Scientist: The target is a DksA/TraR C4-type zinc finger domain-containing protein from Actinomycetes. The site is a mostly helical surface mixing hydrophobic and charged side chains, and a 79-residue minibinder lies against it with two helices.

Target sequence: MIIAPHHTETAPDQPLELLRTMLEEQFVLQTRRLTELTIYGRLPGHAGYDPNTLDILTTSARQAIADTAQALRRMTEGTYGRCEQCQRPIPLGRLREVPHARYCTRCHRHRGS

Starting binder: MDDSDEFFERVFREFIKQFQRFLEILLKEFEEALSSDTPDTDSLKELWKSFIELIEDFAETMTRLLEFFEDQRRRRRRR

Colleague: Every structure and binding effect we discuss is computed, not measured. Mutations are always in the binder, and each mutant is compared with the working design, the best one so far.

Scientist: F7, in helix 1, rests against target E24, F27, V28 and L72. What happens to binding with F7→R?

Colleague: It is predicted to get far weaker, and the binder has no reliable placement. Arginine probably fits poorly because it brings a charge into a largely hydrophobic patch.

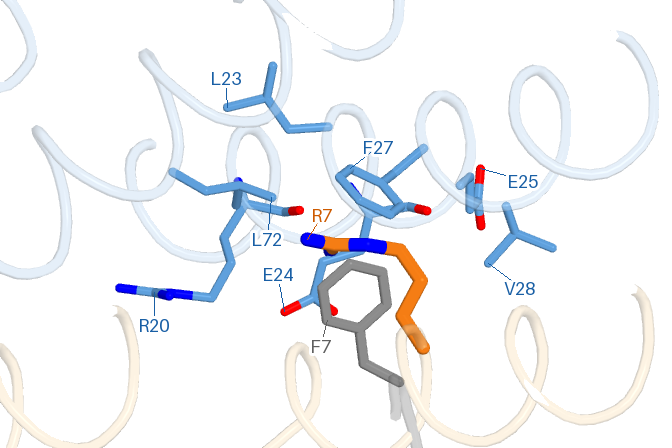
F7→R overlaid on the working design's pose near target E24, F27, V28 and L72, with the old side chain gray, the new one orange and target residues blue. These views use one predicted model apiece and draw its polar contacts as dashes; a bond that most other predictions lack is treated as absent in the text.

Scientist: R10 in helix 1 touches target V28, while Q72 in helix 2 meets target R73 and hydrogen-bonds to T76. Is R10→A with Q72→S better, worse or equivalent?

Colleague: A worse binder, by prediction. A10 only grazes target V28, and S72 hardly reaches T76. Both seem too short, though their effects can't be separated.

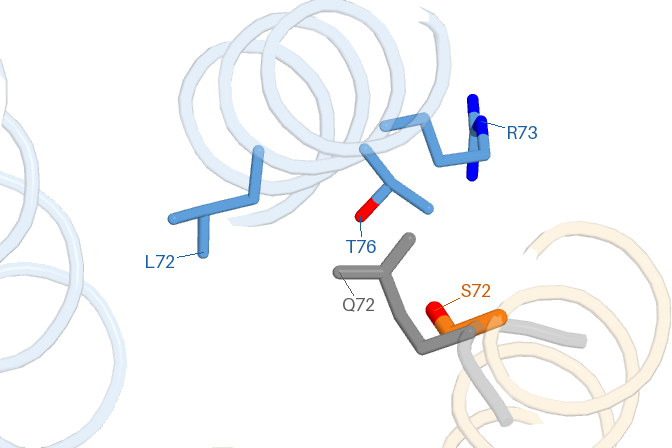
Q72→S beside target L72, R73 and T76.

Scientist: In helix 1, F15 lies on target T35 and F22 on target I39. Suppose we introduce F15→I and F22→L. What happens?

Colleague: Predicted binding decreases sharply. I15 shifts to target T31, and L22 keeps I39. Across in helix 2, binder L54 loses target I39, and F58 loses both T35 and I39. One or both rings may help hold the neighboring helix against the target.

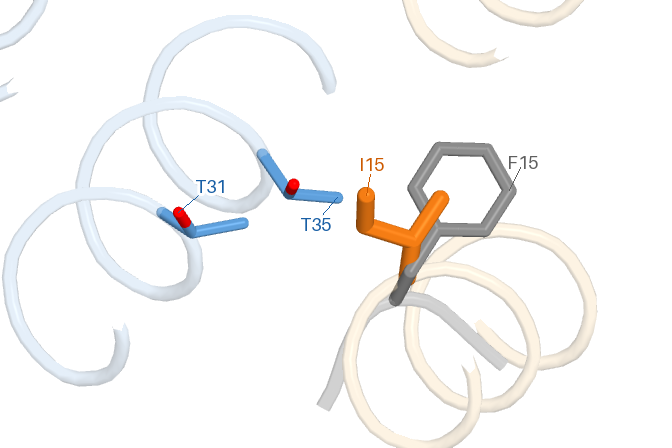
F15→I with target T31 and T35.

Scientist: Also in helix 1, V11 contacts target F27, and E29 skims target L43 and P44. Will the target be bound less tightly after V11→W and E29→S?

Colleague: Yes, much less tightly in the model. W11 keeps target F27 and adds packing and a hydrogen bond with T31, while S29 has no lasting contact. Binder F69 gains target F27, and binder E14 loses target R32. The bulky tryptophan may disturb the fit, but the serine could share the blame.

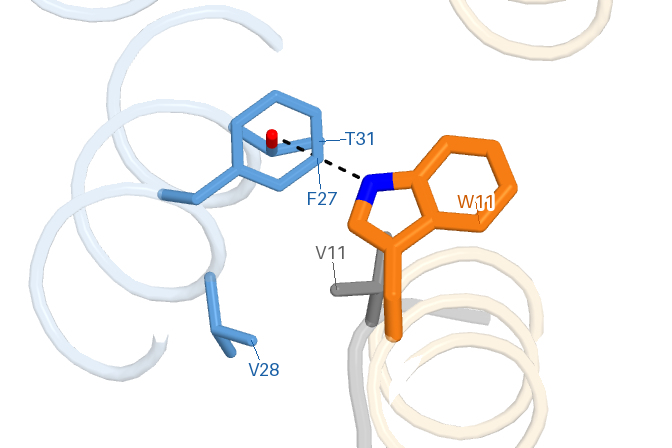
V11→W near target F27, V28 and T31.

Scientist: R10 sits on target V28, and Q18, further along helix 1, on target T35 and E36. What do R10→F and Q18→R do to affinity?

Colleague: They greatly reduce predicted affinity, leaving no trustworthy pose. Repulsion between the new arginine and target R32 is conceivable, but there are no contacts to check that against.

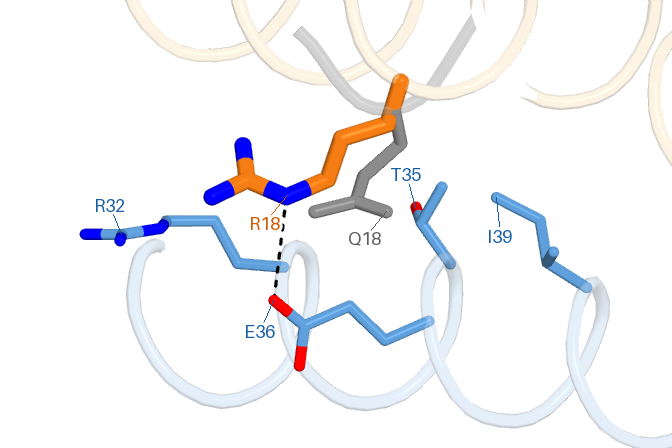
Q18→R with target R32, T35, E36 and I39.

Scientist: R21 in helix 1 only brushes target E36 and Y40. R21→P: keep or toss?

Colleague: Toss; computed binding is far worse. P21 makes no stable contact, and binder R64 moves away from the like charge of target R62, which hardly explains the drop. More likely, proline distorts the helix, since it lacks the backbone NH needed for helical hydrogen bonding.

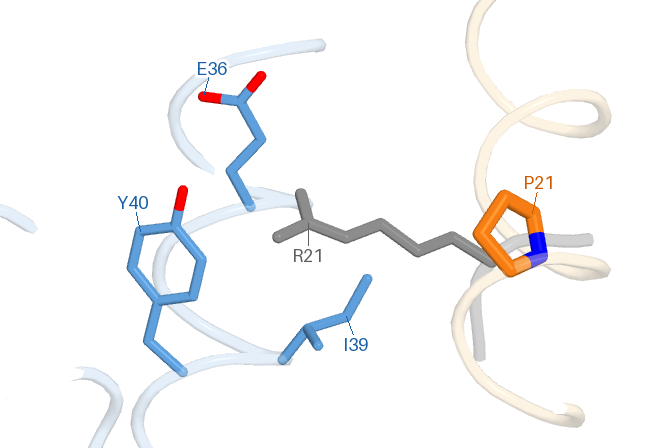
R21→P near target E36, I39 and Y40.

Scientist: Back to F7, nestled among target E24, F27, V28 and L72. What happens if we go with F7→E?

Colleague: Modelled binding gets much weaker, with no dependable pose. Glutamate gives up the ring's hydrophobic surface and may repel target E24. Since both charges fare badly, lost packing is the likelier common cause.

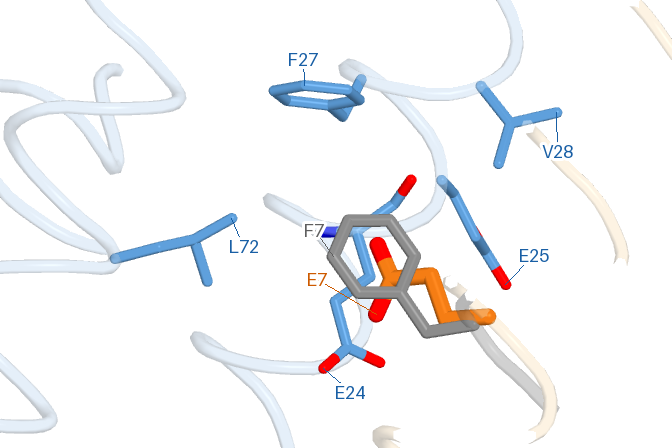
F7→E overlaid on the working design's pose, with target E24, F27, V28 and L72.

Scientist: L54 in helix 2 presses against target T38, I39 and R42. How does L54→A rate: better, worse or equivalent?

Colleague: A better binder, as predicted, so it becomes the working design. A54 touches only target R42, but binder F58 now reaches target T38. The smaller side chain probably relieves crowding and lets its neighbors settle.

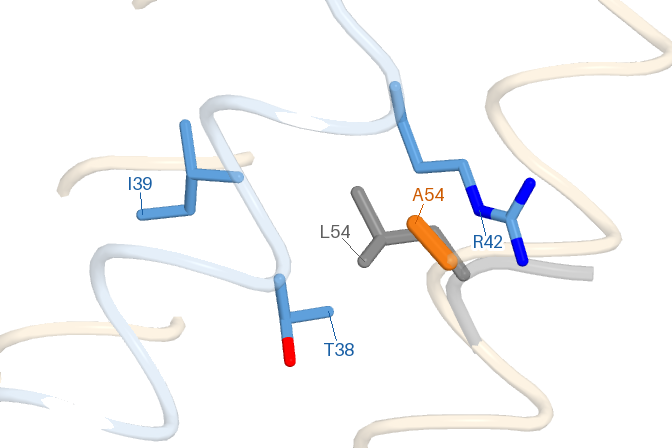
L54→A facing target T38, I39 and R42.

Scientist: In helix 2, S50 grazes target R42, and L65 leans on target F27. Say we introduce S50→D and L65→A. What follows?

Colleague: Binding is predicted to decrease. D50 lies against target R42, but A65 loses touch with the target. Binder F15 gains target T31, and binder Q72 hydrogen-bonds to the backbone of target L72, while the working design's salt bridge from R21 to target E36 disappears. Uncovering F27 may outweigh the gains, though neither mutation is seen alone.

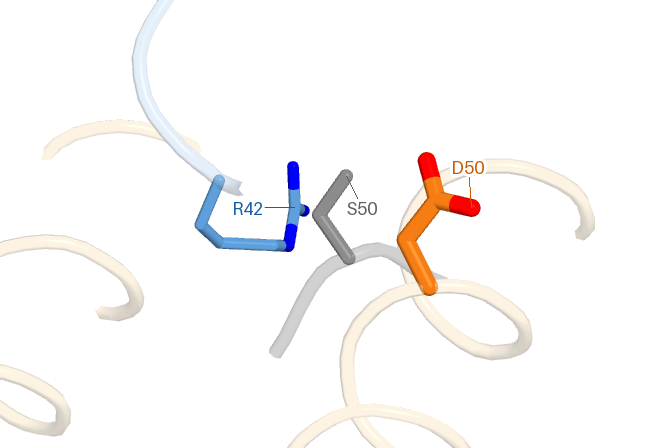
S50→D beside target R42.

Scientist: F7 covers the patch around target F27, and R21 now pairs with target E36 and touches I39. Is the target held less tightly after F7→Q and R21→K?

Colleague: Yes, far less tightly by computation, and the pose is uncertain. Lysine preserves the charge, so the earlier mutants make losing F7 the main suspect, without clearing K21.

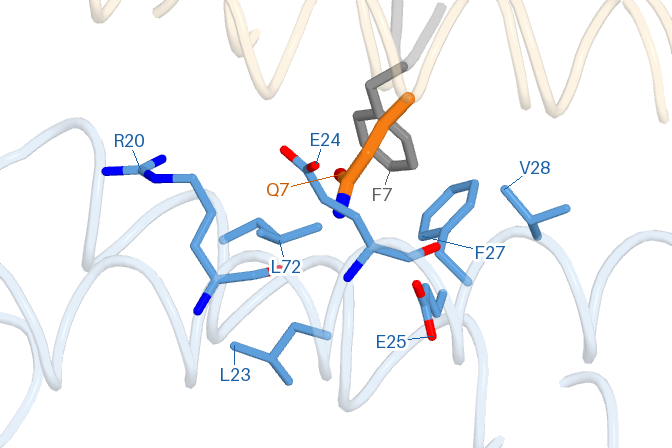
F7→Q overlaid on the working design's pose, near target E24, F27, V28 and L72.

Scientist: A54 contacts just target R42. What does A54→W do to affinity?

Colleague: It is expected to reduce it severely. No convincing bound arrangement emerges. If leucine is already crowded here, tryptophan probably has no room.

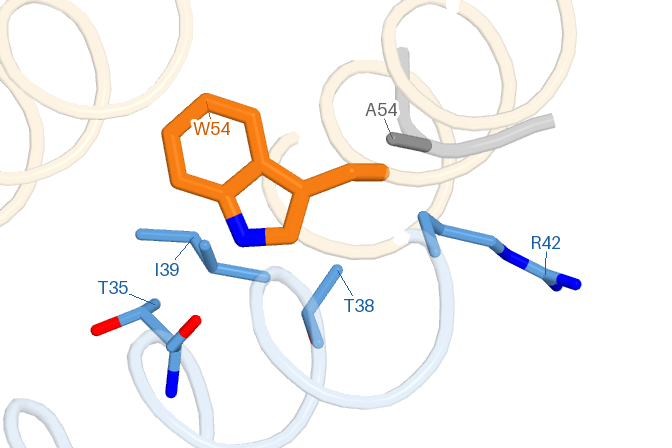
A54→W overlaid on the working design's pose, with target T35, T38, I39 and R42.

Scientist: In helix 1, D3 sits near the like charge of target E17, and Y is absent at position 26, where leucine has no regular target contact. D3→R with L26→Y: keep or toss?

Colleague: Keep; predicted binding improves, and both join A54 in the working design. R3 forms salt bridges with target E17 and E24, hydrogen-bonds to T21 and lies against R20 despite their shared charge. Y26 rests on target L43 and hydrogen-bonds to the backbone of R42 and L43. Binder R21 also gains a hydrogen bond to target Y40, and binder I25 meets target I39 and L43. Both the charge reversal and the tyrosine's reach plausibly help, but their shares are unknown.

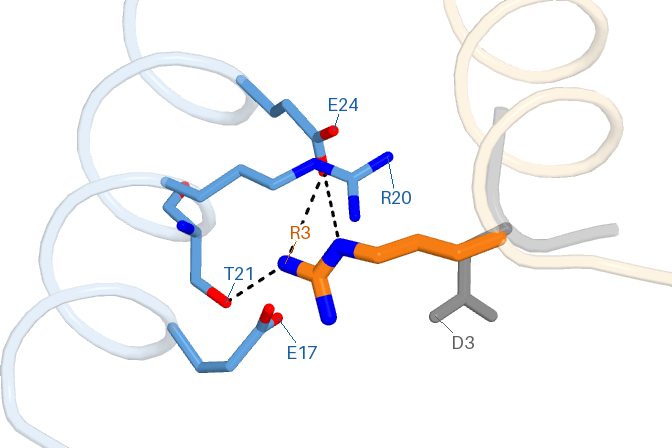
D3→R among target E17, R20, T21 and E24.

Scientist: Q18 now touches target R32 and T35, while F68 in helix 2 spans target F27, A69, L72 and R73. What happens with Q18→E and F68→L?

Colleague: Binding gets far weaker in the prediction. E18 keeps its contacts and forms a salt bridge with target R32, but sits near negative E36. L68 retains only target F27. Binder F7 loses target V28, E14 loses target R32, and Y26 loses its bond to target R42. Reduced hydrophobic coverage and charge repulsion could both contribute.

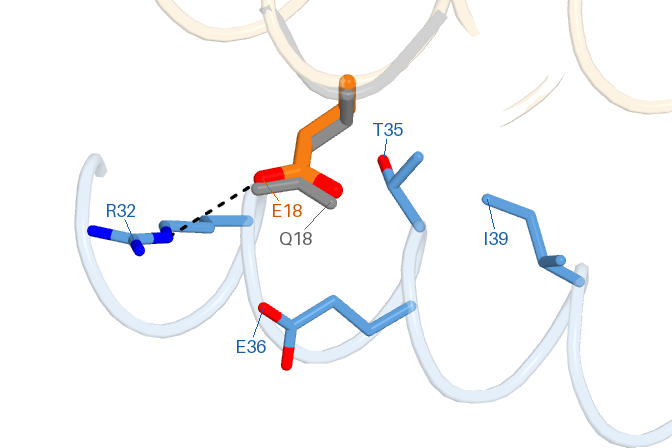
Q18→E near target R32, T35, E36 and I39.

Scientist: L65 rests on target F27. Evaluate L65→K: better, worse or equivalent?

Colleague: A worse binder, according to the model. K65 still touches target F27 and adds packing and a hydrogen bond with T31, but binder F7 and R10 lose target V28, and F15 loses target T35. That bond probably doesn't repay placing a charge beside a hydrophobic patch.

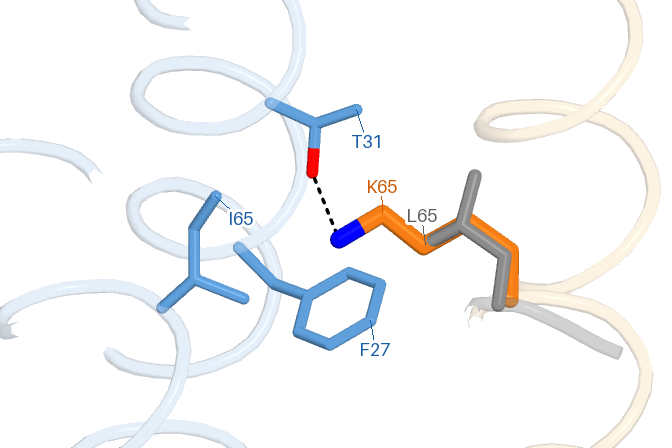
L65→K with target F27, T31 and I65.

Scientist: R76, late in helix 2, now scarcely reaches target T76. Suppose we introduce R76→E. What happens?

Colleague: Predicted binding stays about the same, and the working design keeps R76. E76 is just as marginal against target T76, so charge seems to matter little here.

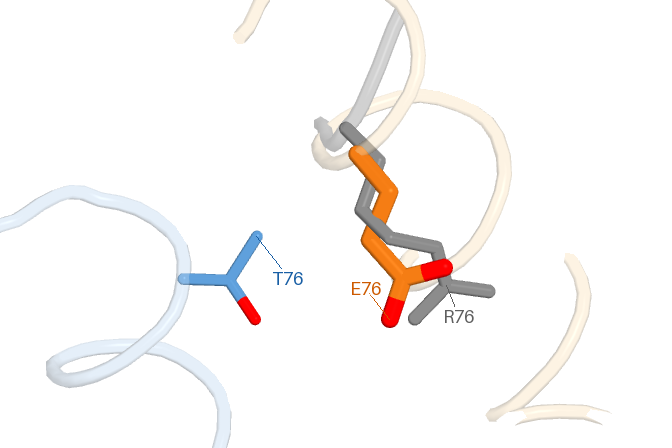
R76→E beside target T76.

Scientist: E14 in helix 1 lies against target V28 and R32, and T61 in helix 2 skims target L34 and T35. Will E14→D and T61→I loosen binding?

Colleague: No, it is modelled as about equally tight, and neither is carried forward. D14 forms a salt bridge with target R32, I61 settles onto target L34 and T35, and binder L65 gains target T31. However, binder F7 loses target V28, and Y26 loses its hydrogen bonds to the target backbone. Gains and losses may cancel.

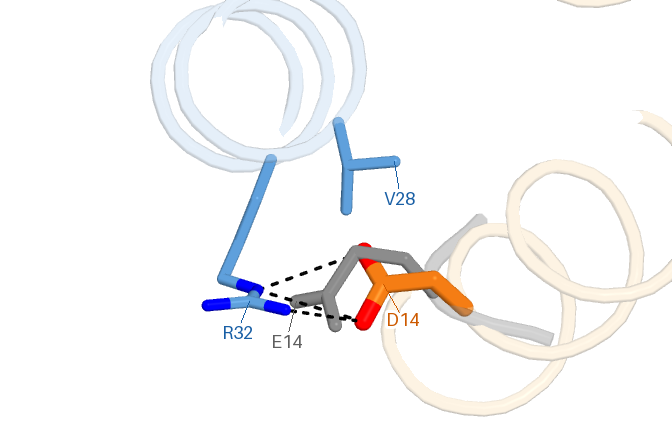
E14→D with target V28 and R32.

Scientist: With E14 still on target V28 and R32, and A54 on target R42, what do E14→D and A54→S do to affinity?

Colleague: They leave computed affinity roughly alone, so the working design stands. D14 keeps both contacts and adds the R32 salt bridge, while S54 only brushes target R42. Binder L65 gains target T31, but F7 loses target V28, R21 its bridge to target E36, and I25 target I39. Serine appears small enough to be tolerated, at least in this pairing.

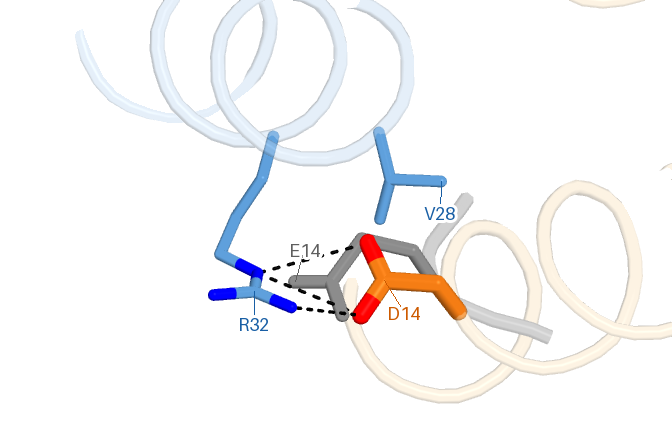
E14→D beside target V28 and R32.

Scientist: A54 faces the positive charge of target R42. A54→E: keep or toss?

Colleague: Toss; predicted binding worsens greatly. E54 does form a salt bridge with target R42 and touches T38 and I39, yet binder R10 and E14 lose target V28, and F15 loses target T35. As with leucine and tryptophan, size is the likely problem.

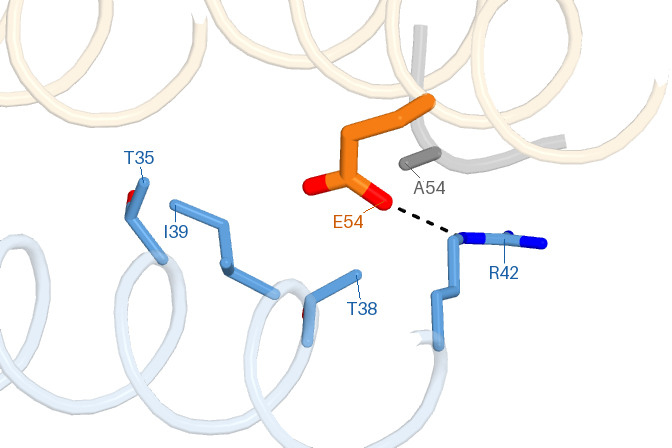
A54→E facing target T35, T38, I39 and R42.

Scientist: E14 contacts target V28 and R32, and Q72 touches target R73 and hydrogen-bonds to T76. What happens if we go with E14→S and Q72→L?

Colleague: Very little; expected binding is roughly unchanged, and neither is kept. S14 hardly reaches its old partners, and the new leucine holds target R73 without the T76 bond. Binder R10 trades target V28 for a salt bridge with E24, L65 gains target T31, F7 loses target V28, and I25 loses target I39. Neither original side chain seems essential.

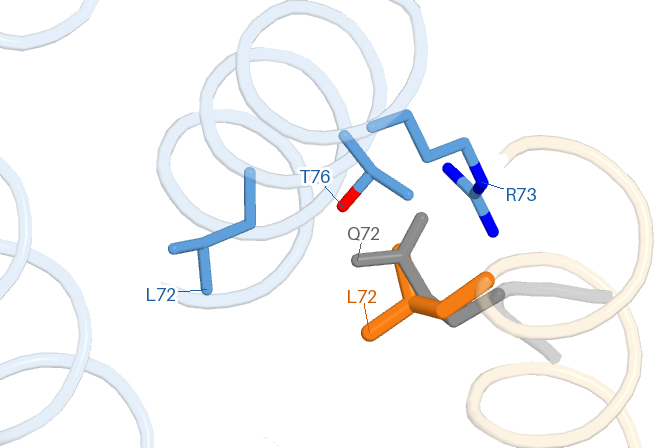
Binder Q72→L near target L72, R73 and T76.

Scientist: Which design comes out best overall?

Colleague: The one carrying D3→R, L26→Y and L54→A. It is predicted to bind better than the start, with a confidently modelled interface.

Final sequence: MDRSDEFFERVFREFIKQFQRFLEIYLKEFEEALSSDTPDTDSLKELWKSFIEAIEDFAETMTRLLEFFEDQRRRRRRR

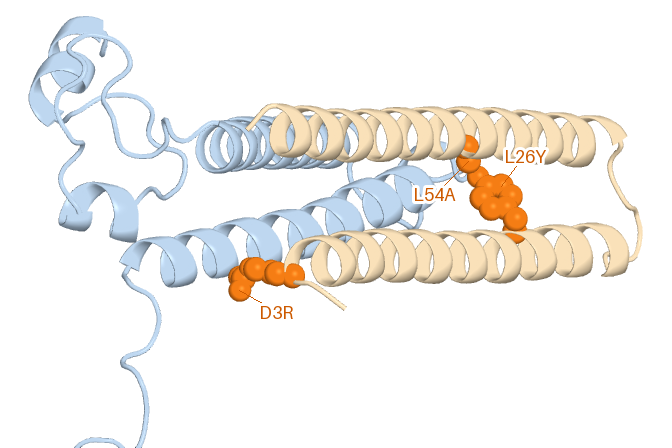
The final complex, with the target pale blue, the binder pale orange and side chains changed from the start as orange spheres.

Scientist: So what does this target want from a binder?

Colleague: The predictions favor hydrophobic cover around target F27, supplied by binder F7, V11, L65 and F68. The evidence is strongest for phenylalanine at 7, followed by leucine at 65. Along target T35, T38 and I39, they favor retaining the rings of binder F15, F22 and F58, though none is tested alone, beside a small residue at 54, alanine or perhaps serine.

Around that core, they favor binder R3 facing target E17 and E24, together with Y26 reaching the backbone of target R42 and L43. Binder E53 and D57 pair with target R42, but their contribution is untested. Binder positions 14, 61 and 76 look tolerant of the changes tried.

They disfavor charge at 7 or 65, bulk at 54 and proline within helix 1. An added salt bridge or hydrogen bond is no assurance of better predicted binding when the surrounding packing suffers.